The target was a 5'-nucleotidase from Enterococcaceae, with the following sequence, which may represent a single domain: MKKSYILFDLDGTIIEPSQGIFQSINYAMKKMNRPELSLSVLKTFIGPPLEDSFRSLGMTAEEAKDAIFYYREFYQETGIHLFTVYEEIEMVLKTLSQEKQIYLATSKPEVFAEIILKKLNFHQYFSGIYGANLEGTRSHKADVIRYVMEQATISAVDQVVMIGDRKHDIIGANKNNIESIGVLYGFGDKKELEDAGATKIATEVSDLLVILN

The starting design was a minibinder of 94 residues: QVLIDLDVKDSSAASAIVVAGLTMSALKLNFLIRKEEFDEFRASARAFEEYIREARVQFAGDPDMLRAIDQAERILRKIIAEMEREERKARARQ

Computed backbone of the complex, before any changes:
């Protein structure tokens, strides 16, 4: 697969963010006077926009706004530090950046994604870092991908690939007429990614260099 | 509701942290207006003013950050005006 422009998701693709995200969700639940969520429900929050996930619990739009505020209150102070980095991902980013333009395309708020990448010193590999806005007007992956392509002035869609671990990454790529690589080392499974129409599947981080060579 | 749009391209980690902090401070004030927590609003607005002053010192040599900080101060003033309107409405309901 020969591509000039590589778009990466953050959560479940570059970092494993579950500790920070899960603690932030349960902080929000406590502030809303609601029970803590089970691990299986918590995992469903990794990928889609926070509003969609809180609404899926039966929250009204106003309740979801409150929950998002409380979530971010904890995330900004504490949760943003609670992640690990997938082994070999830095080597992949460094290798690809030598001949390709790499962009972040995340549903995480862009300001938080910038903090994470800059603390890791991974921002040096990226030609641009793009994510959701905090007001929520840009949060779905399809909108973030379109924003990347507009900001980077990318018109050759056949030269672009989206790399992510959830169906939302694949669906977002499809809506922008770009190919995709679904990764299995994150939070989605093979059926989810194939049903969404992933162009290629990477089982482990090192497979990305084989596919994109 | 007052829109919050603070962007700085090619920022350092320190710049990104401060932009996030300014943005979250403004979002907290909008939240407190919606919840009609006007005393907490006043305390948080004073904290936001202090944060703005500290950020100006920290980024005194950075024109892009200074422009973002100036915008944050303008946003703060708009939010305070909105709070004053909403507080008057809330008092009229008593």
């Amino acid at each position: 697969m020969k591509k000039s422009y590589i778009l990466f998701d953050l959560d479940g693709t570059i970092i494993e963010p579950s500790q920070g995200i899960f603690q932030s969700i349960n902080y929000a639940m406590k502030k809303m006077n609601r029970p803590e969520l089970s691990l299986s429900v918590l995992k469903t929050f990794i990928g889609p926009p926070l509003e969609d996930s809180f609404r899926s619990l039966g929250m009204t739009a106003e309740e979801a706004k409150d929950a998002i505020f409380y979530y971010r209150e904890f995330y900004q102070e504490t949760g943003i530090h609670l992640f690990t980095v997938y082994e070999e991902i830095e080597m992949v980013l460094k290798t690809l950046s030598q001949e390709k333009q790499i962009y972040l395309a995340t549903s995480k708020p862009e300001v938080f994604a910038e903090i994470i990448l800059k603390k890791l010193n991974f921002h040096q590999y990226f030609s641009g870092i793009y994510g959701a806005n905090l007001e929520g007007t840009r949060s779905h992956k399809a909108d973030v991908i379109r924003y990347v392509m507009e900001q980077a002035t990318i018109s050759a869609v056949d030269q672009v690939v989206m790399i992510g671990d959830r169906k939302h990454d694949i669906i977002g790529a499809n809506k922008n007429n770009i190919e995709s690589i679904g990764v299995l080392y994150g939070f989605g499974d093979k059926k989810e990614l194939e049903d969404a129409g992933a162009t290629k599947i990477a089982t482990e981080v090192s497979d990305l260099l084989v596919i994109l060579n | 509701q007052v829109l919050i749009d603070l962007d700085v391209k090619d920022s350092s980690a320190a710049s990104a942290i401060v932009v996030a902090g300014l943005t979250m401070s403004a979002l907290k004030l909008n939240f407190l207006i919606r919840k009609e927590e006007f005393d907490e609003f006043r305390a948080s607005a004073r904290a936001f003013e202090e944060y703005i002053r500290e950020a100006r010192v920290q980024f005194a040599g950075d024109p892009d950050m200074l422009r973002a900080i100036d915008q944050a101060e303008r946003i703060l003033r708009k939010i305070i005006a909105e709070m004053e309107r909403e507080e008057r409405k809330a008092r009229a309901r008593q």

The site was formed mainly by two helical stretches of the target and a nearby loop. One stretch presented the acidic E62 and D66, the aromatic F69 and Y70, and the polar K65, R72 and Q76. The other set the nonpolar V111, F112 and I115 among the charged E110, E114, K118 and K119, while the loop supplied L134 and E135. The binder laid its first helix across this surface, and its N-terminal loop reached target K118 and E135.

All structures and outcomes described here were computational predictions, assessed at the binding interface, and none was measured. Each step made a substitution in the template, meaning the best design up to that point, and only substitutions that improved on it were carried forward.

The first step, A13S, gave no predicted change in binding. In the binder's first helix, A13 had rested against target K118, whereas serine only grazed that residue. Exchanging one very small side chain for another apparently mattered little, and alanine was retained.

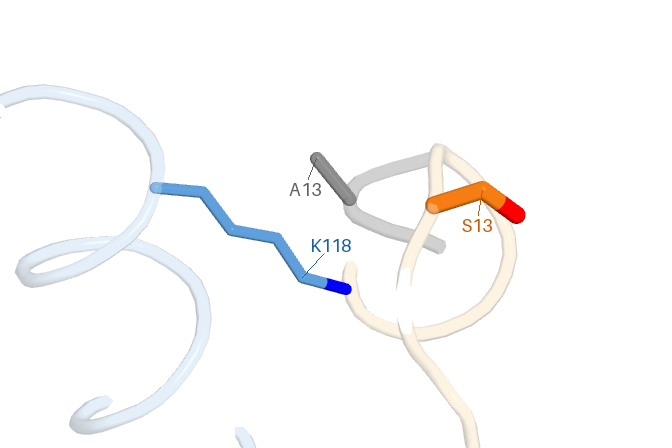
A13S beside target K118, with the old binder laid onto the new pose, the old side chain in gray, the new one in orange and the target residue in blue. Throughout, dashed lines are the polar contacts of just the one model drawn; the description keeps to bonds found in a majority of the models.

When K28R was introduced into the template, predicted binding held steady. Binder K28, further along the helix, lay against target F69. Arginine preserved this contact and added a salt bridge to target E73. The new ion pair brought no evident benefit, perhaps because charges at a protein surface are already well solvated by water, and the template kept its lysine.

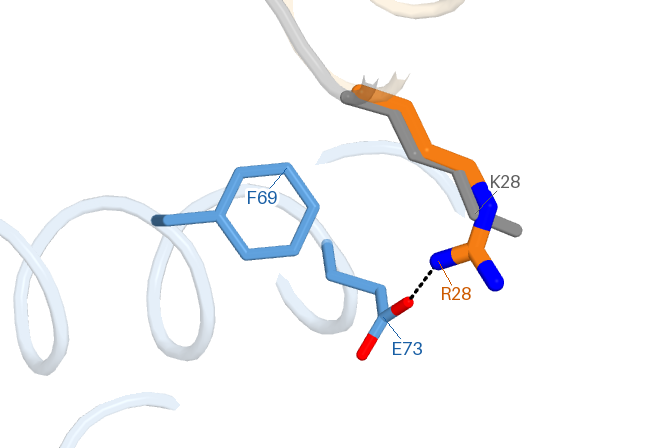
K28R with target F69 and E73.

Under S11E, the modelled interface became neither stronger nor weaker. In the binder's loop, S11 had hydrogen-bonded to target K118 through both backbone and side chain, while glutamate made only glancing contact with it. The contacts did not explain why losing these bonds carried no cost. The substitution was not adopted.

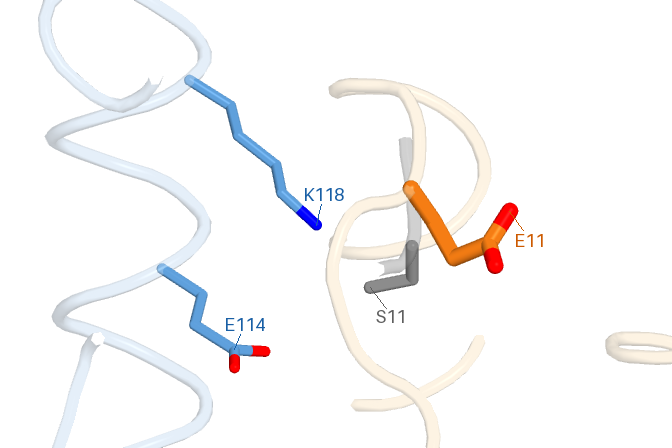
S11E with target E114 and K118.

With A13L, predicted binding went up. Where the binder's alanine had reached only target K118, leucine lay against I115, K118 and K119. A lysine carries a run of methylene groups beneath its charged tip, so these residues could plausibly offer a nonpolar ledge to a larger aliphatic side chain. Elsewhere, binder M24 gained contact with target F112, and binder D7 came close to the like charge of target E114. This variant became the template.

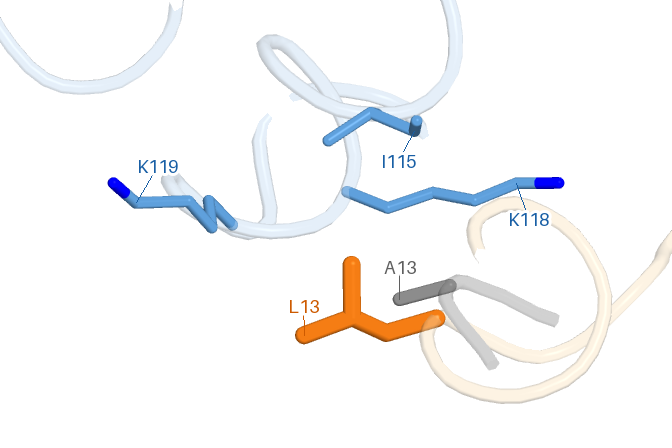
A13L with target I115, K118 and K119.

F31R was judged a loss for predicted binding. In the binder's helix, F31 had been seated against target D66, F69 and Y70. Arginine still engaged them, through a salt bridge to D66, contact with F69 and a hydrogen bond to Y70, while binder M24 shifted from target F112 to L134. The polar interactions seemingly could not replace a broad ring set against an aromatic patch, and phenylalanine stayed.

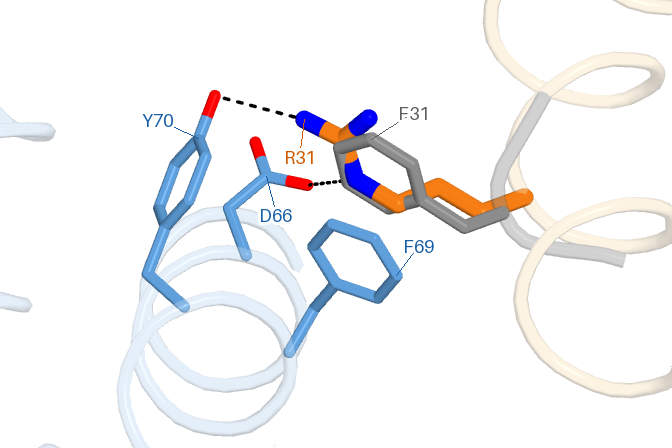
F31R with target D66, F69 and Y70.

Relative to the template, R34P made the design a far poorer predicted binder. Binder R34 had formed salt bridges with target E62 and D66 and leaned on K65. The proline variant could not be placed on the target with confidence, so its contacts were unknown. Proline both removes the positive charge and tends to disrupt a helix, and either effect could have been responsible. It was rejected.

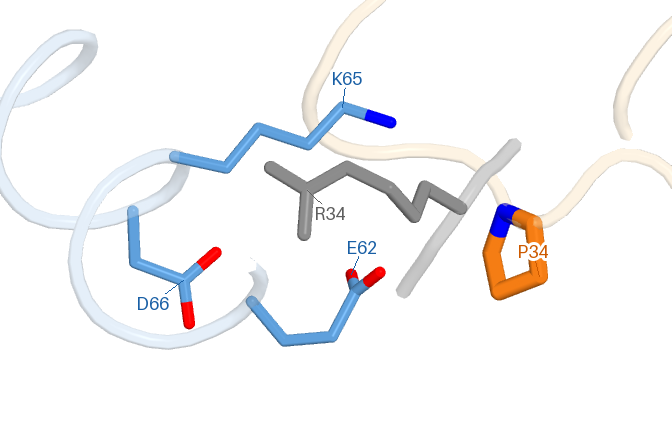
R34P with target E62, K65 and D66.

The next step, L13R, gave a worse predicted binder. Arginine remained against target K118 and K119 but lost leucine's contact with I115. Binder M24 again exchanged target F112 for L134, and binder D7 moved away from target E114. A likely reason for the decline was that arginine put a positive charge beside the target's lysines, where leucine had offered only nonpolar surface. The template kept L13.

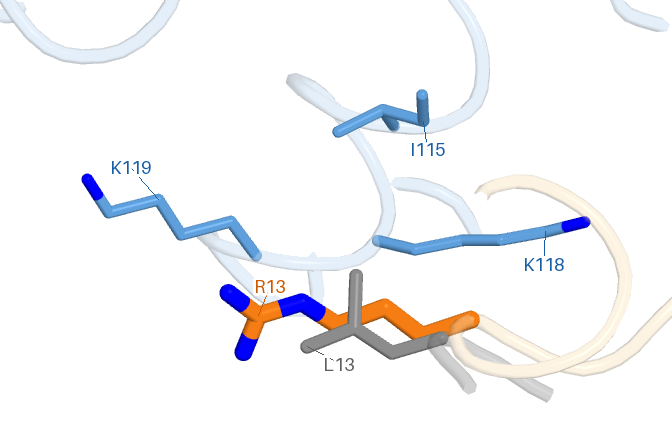
L13R with target I115, K118 and K119.

When M24R was introduced, predicted binding declined. From the middle of the binder's helix, M24 had touched target R72, Q76 and F112. Of these, arginine kept only Q76, although it formed a salt bridge with target E77. Binder A20 also lost contact with target V111, and binder D7 drew away from target E114. A cation may have been poorly suited to a partly nonpolar surface bordered by target R72, and methionine was retained.

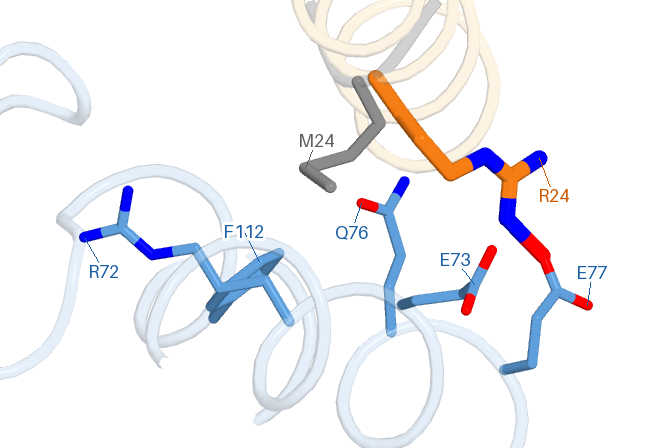
M24R with target R72, E73, Q76, E77 and F112.

Under K28A, the interface was predicted to become far weaker. Binder K28 had lain against target F69, and no reliable bound arrangement emerged for the alanine variant. Since arginine had been tolerated here, the position appeared to need a long, basic side chain, although these variants could not separate the role of length from that of charge. The template was unchanged.

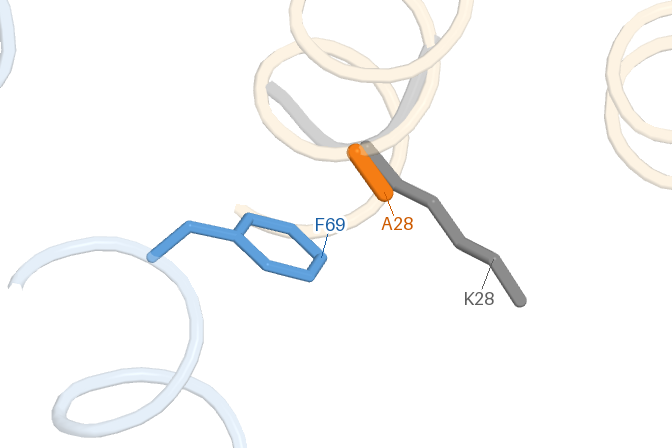
K28A with target F69, the variant laid onto the earlier design's pose.

With K35R, predicted binding stayed where it was. Lysine at this helical position of the binder formed a salt bridge with target D66, and arginine did the same. Either cation seemed an adequate partner for the aspartate, and K35 remained.

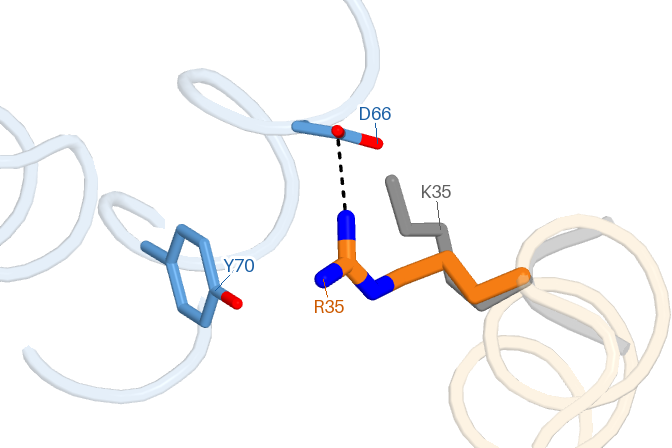
K35R with target D66 and Y70.

A20S proved neutral for predicted binding. In the binder's helix, A20 had sat against target V111. Serine instead hydrogen-bonded to target Q76, and binder M24 lost its contact with target F112. The polar gain may have roughly offset the nonpolar losses, and the substitution was not carried forward.

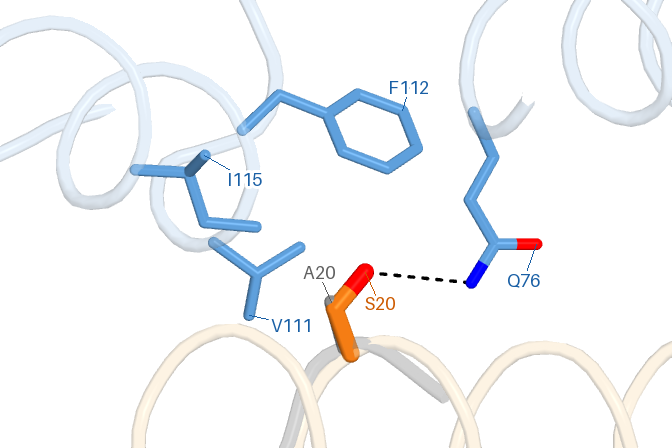
A20S with target Q76, V111, F112 and I115.

Relative to the template, K9D produced an equivalent predicted binder. In the binder's loop, K9 had only brushed target Y130, and aspartate made no consistent contact with the target. Binder D7 also ceased to approach target E114. So lightly engaged a side chain presumably had little to lose, even on reversal of its charge. Lysine was kept.

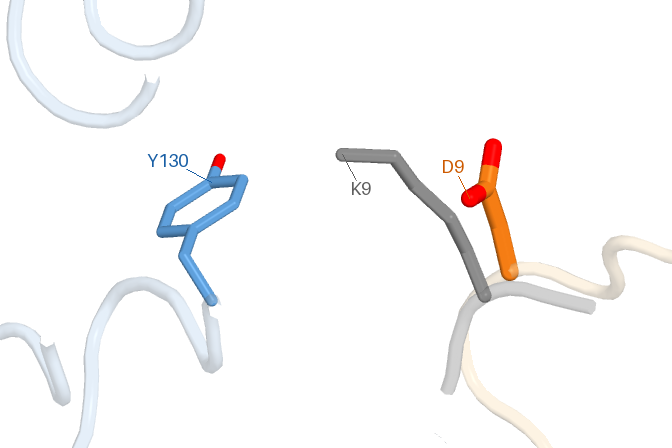
K9D with target Y130.

F31I gave a far worse predicted binder. Isoleucine held on to target F69 but lost the contacts that phenylalanine had made with D66 and Y70. Neighboring contacts also changed, with binder M24 moving from target F112 to F69 and binder R34 lying against target E62 in place of K65. Taken with F31R, this suggested that neither hydrophobicity nor reach was sufficient alone, and that the flat ring supplied both. Isoleucine was discarded.

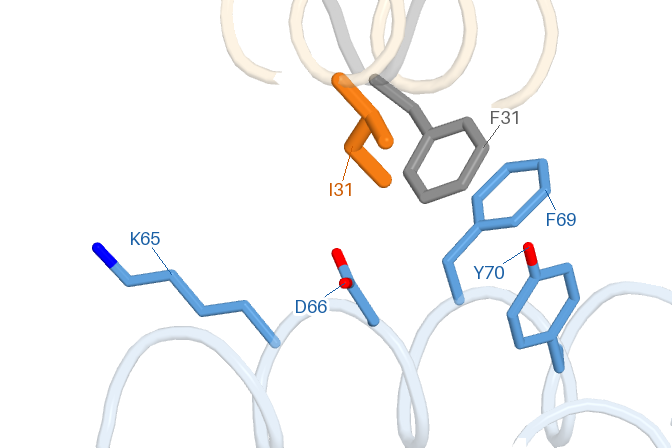
F31I with target K65, D66, F69 and Y70.

When I4S was introduced into the template, predicted binding held steady. This residue of the binder's loop made a backbone hydrogen bond to target E135 both before and after the substitution. A main-chain interaction need not depend on the side chain, which probably accounted for the tolerance. The template retained I4.

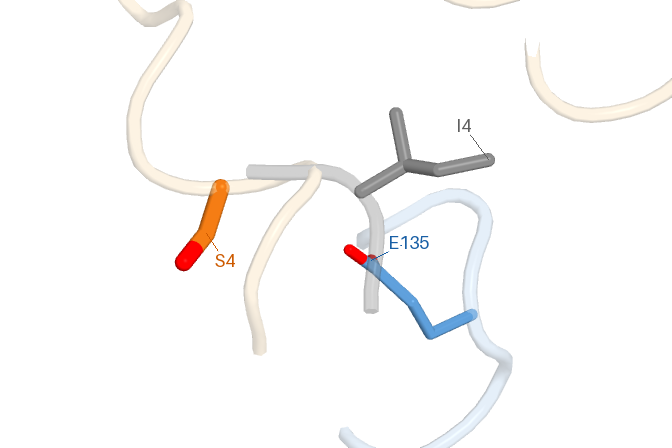
I4S with target E135, the old binder laid onto the new pose.

Under M24F, the modelled interface grew neither stronger nor weaker. Like the binder's methionine, phenylalanine lay against target R72 and Q76, but it gave up F112 and reached F69 and E73. Set beside M24R, this implied that the position accepted large nonpolar side chains of different shapes more readily than a positive charge. Methionine stayed in place.

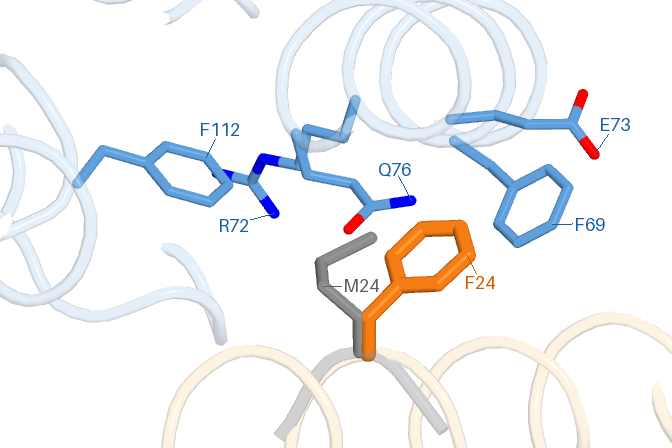
M24F with target F69, R72, E73, Q76 and F112.

With L27Y, predicted binding rose. In the binder's helix, L27 had contacted only target L134. Tyrosine preserved that contact, extended to target F69 and R72, and hydrogen-bonded to R72. Its ring and hydroxyl thus appeared well suited to spanning the gap between the target's loop and helix. More distant changes may have contributed, since binder A16 and K35 settled against target E114 and D66, respectively, and binder D7 was no longer near the like charges of target E110 and E114. The variant, carrying L13 and Y27, became the template.

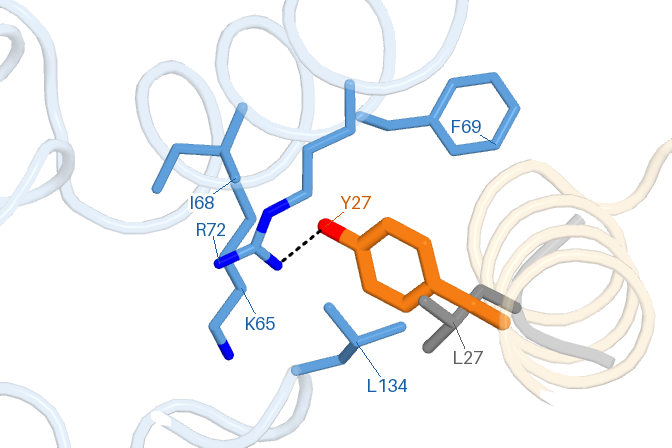
L27Y with target K65, I68, F69, R72 and L134.

D10P was judged a gain for predicted binding. In the binder's loop, D10 had made a backbone hydrogen bond to target K118, which proline kept while also resting against target E114. In addition, binder I4 and M24 gained contact with target L134, and binder K9 hydrogen-bonded to the backbone of target I129. Proline may have stiffened the loop in a favorable shape, and removing a negative charge near target E114 may also have helped. P10 was incorporated into the template.

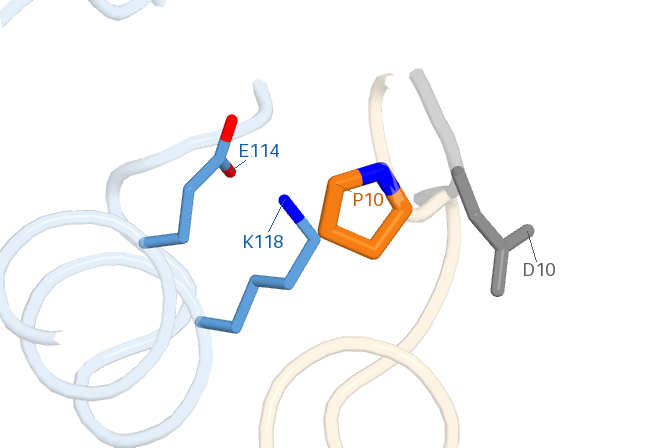
D10P with target E114 and K118.

Relative to that template, L13V yielded an equivalent predicted binder. Valine stayed against target K118 and K119 but no longer reached I115. Binder A20 gained contact with target F112, while binder I4 lost contact with target L134. Reaching I115 from position 13 was therefore apparently dispensable in this background, which supported charge as the liability of L13R. Leucine was retained.

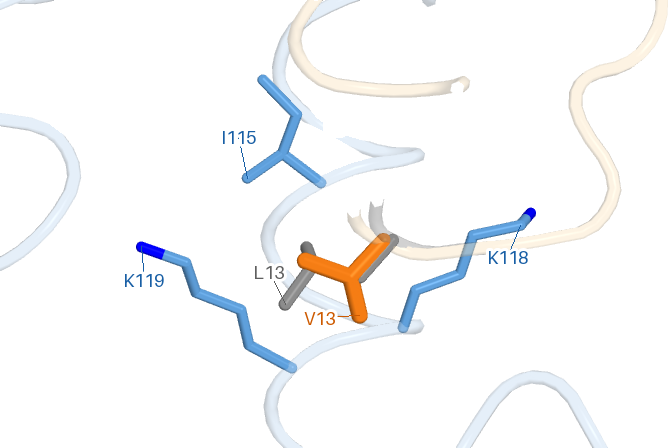
L13V with target I115, K118 and K119.

The best design overall combined A13L, L27Y and D10P. It was predicted to bind far better than the starting design, and its interface was modelled with confidence. Its sequence was: QVLIDLDVKPSSLASAIVVAGLTMSAYKLNFLIRKEEFDEFRASARAFEEYIREARVQFAGDPDMLRAIDQAERILRKIIAEMEREERKARARQ

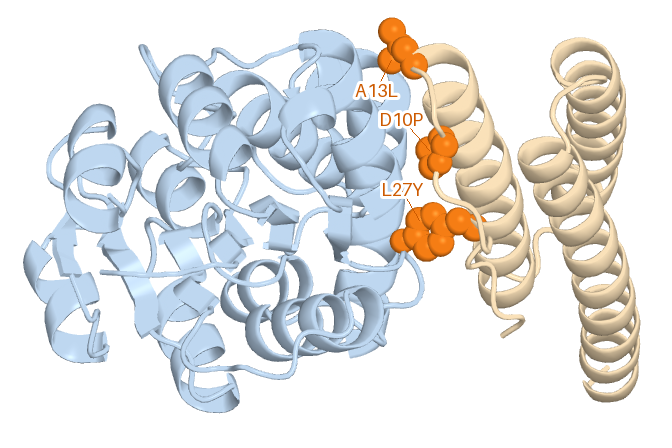
The whole final complex, with the target in pale blue, the binder in pale orange and the side chains that differ from the start as orange spheres.

Taken together, the predictions favored a binder helix that presented aromatic and nonpolar side chains to the surface around target F69 and L134. They preferred phenylalanine at binder position 31, against target D66, F69 and Y70, and tyrosine at position 27, linking target L134 with F69 and R72. Binder position 24 was served equally by methionine and phenylalanine, and position 13 by leucine or valine against target K118 and K119. Long basic side chains suited binder position 28, over target F69, and positions 34 and 35, facing the acidic patch of target E62 and D66. In the binder's loop, proline was favored at position 10, whereas positions 4, 9 and 11 were indifferent to the substitutions tried before it was introduced.

The predictions disfavored arginine at binder positions 13, 24 and 31, even where it formed a new salt bridge. The substitutions most to be avoided were those with the largest predicted losses: replacing the ring at position 31 with isoleucine, shortening position 28 to alanine, and placing proline in the helix at position 34.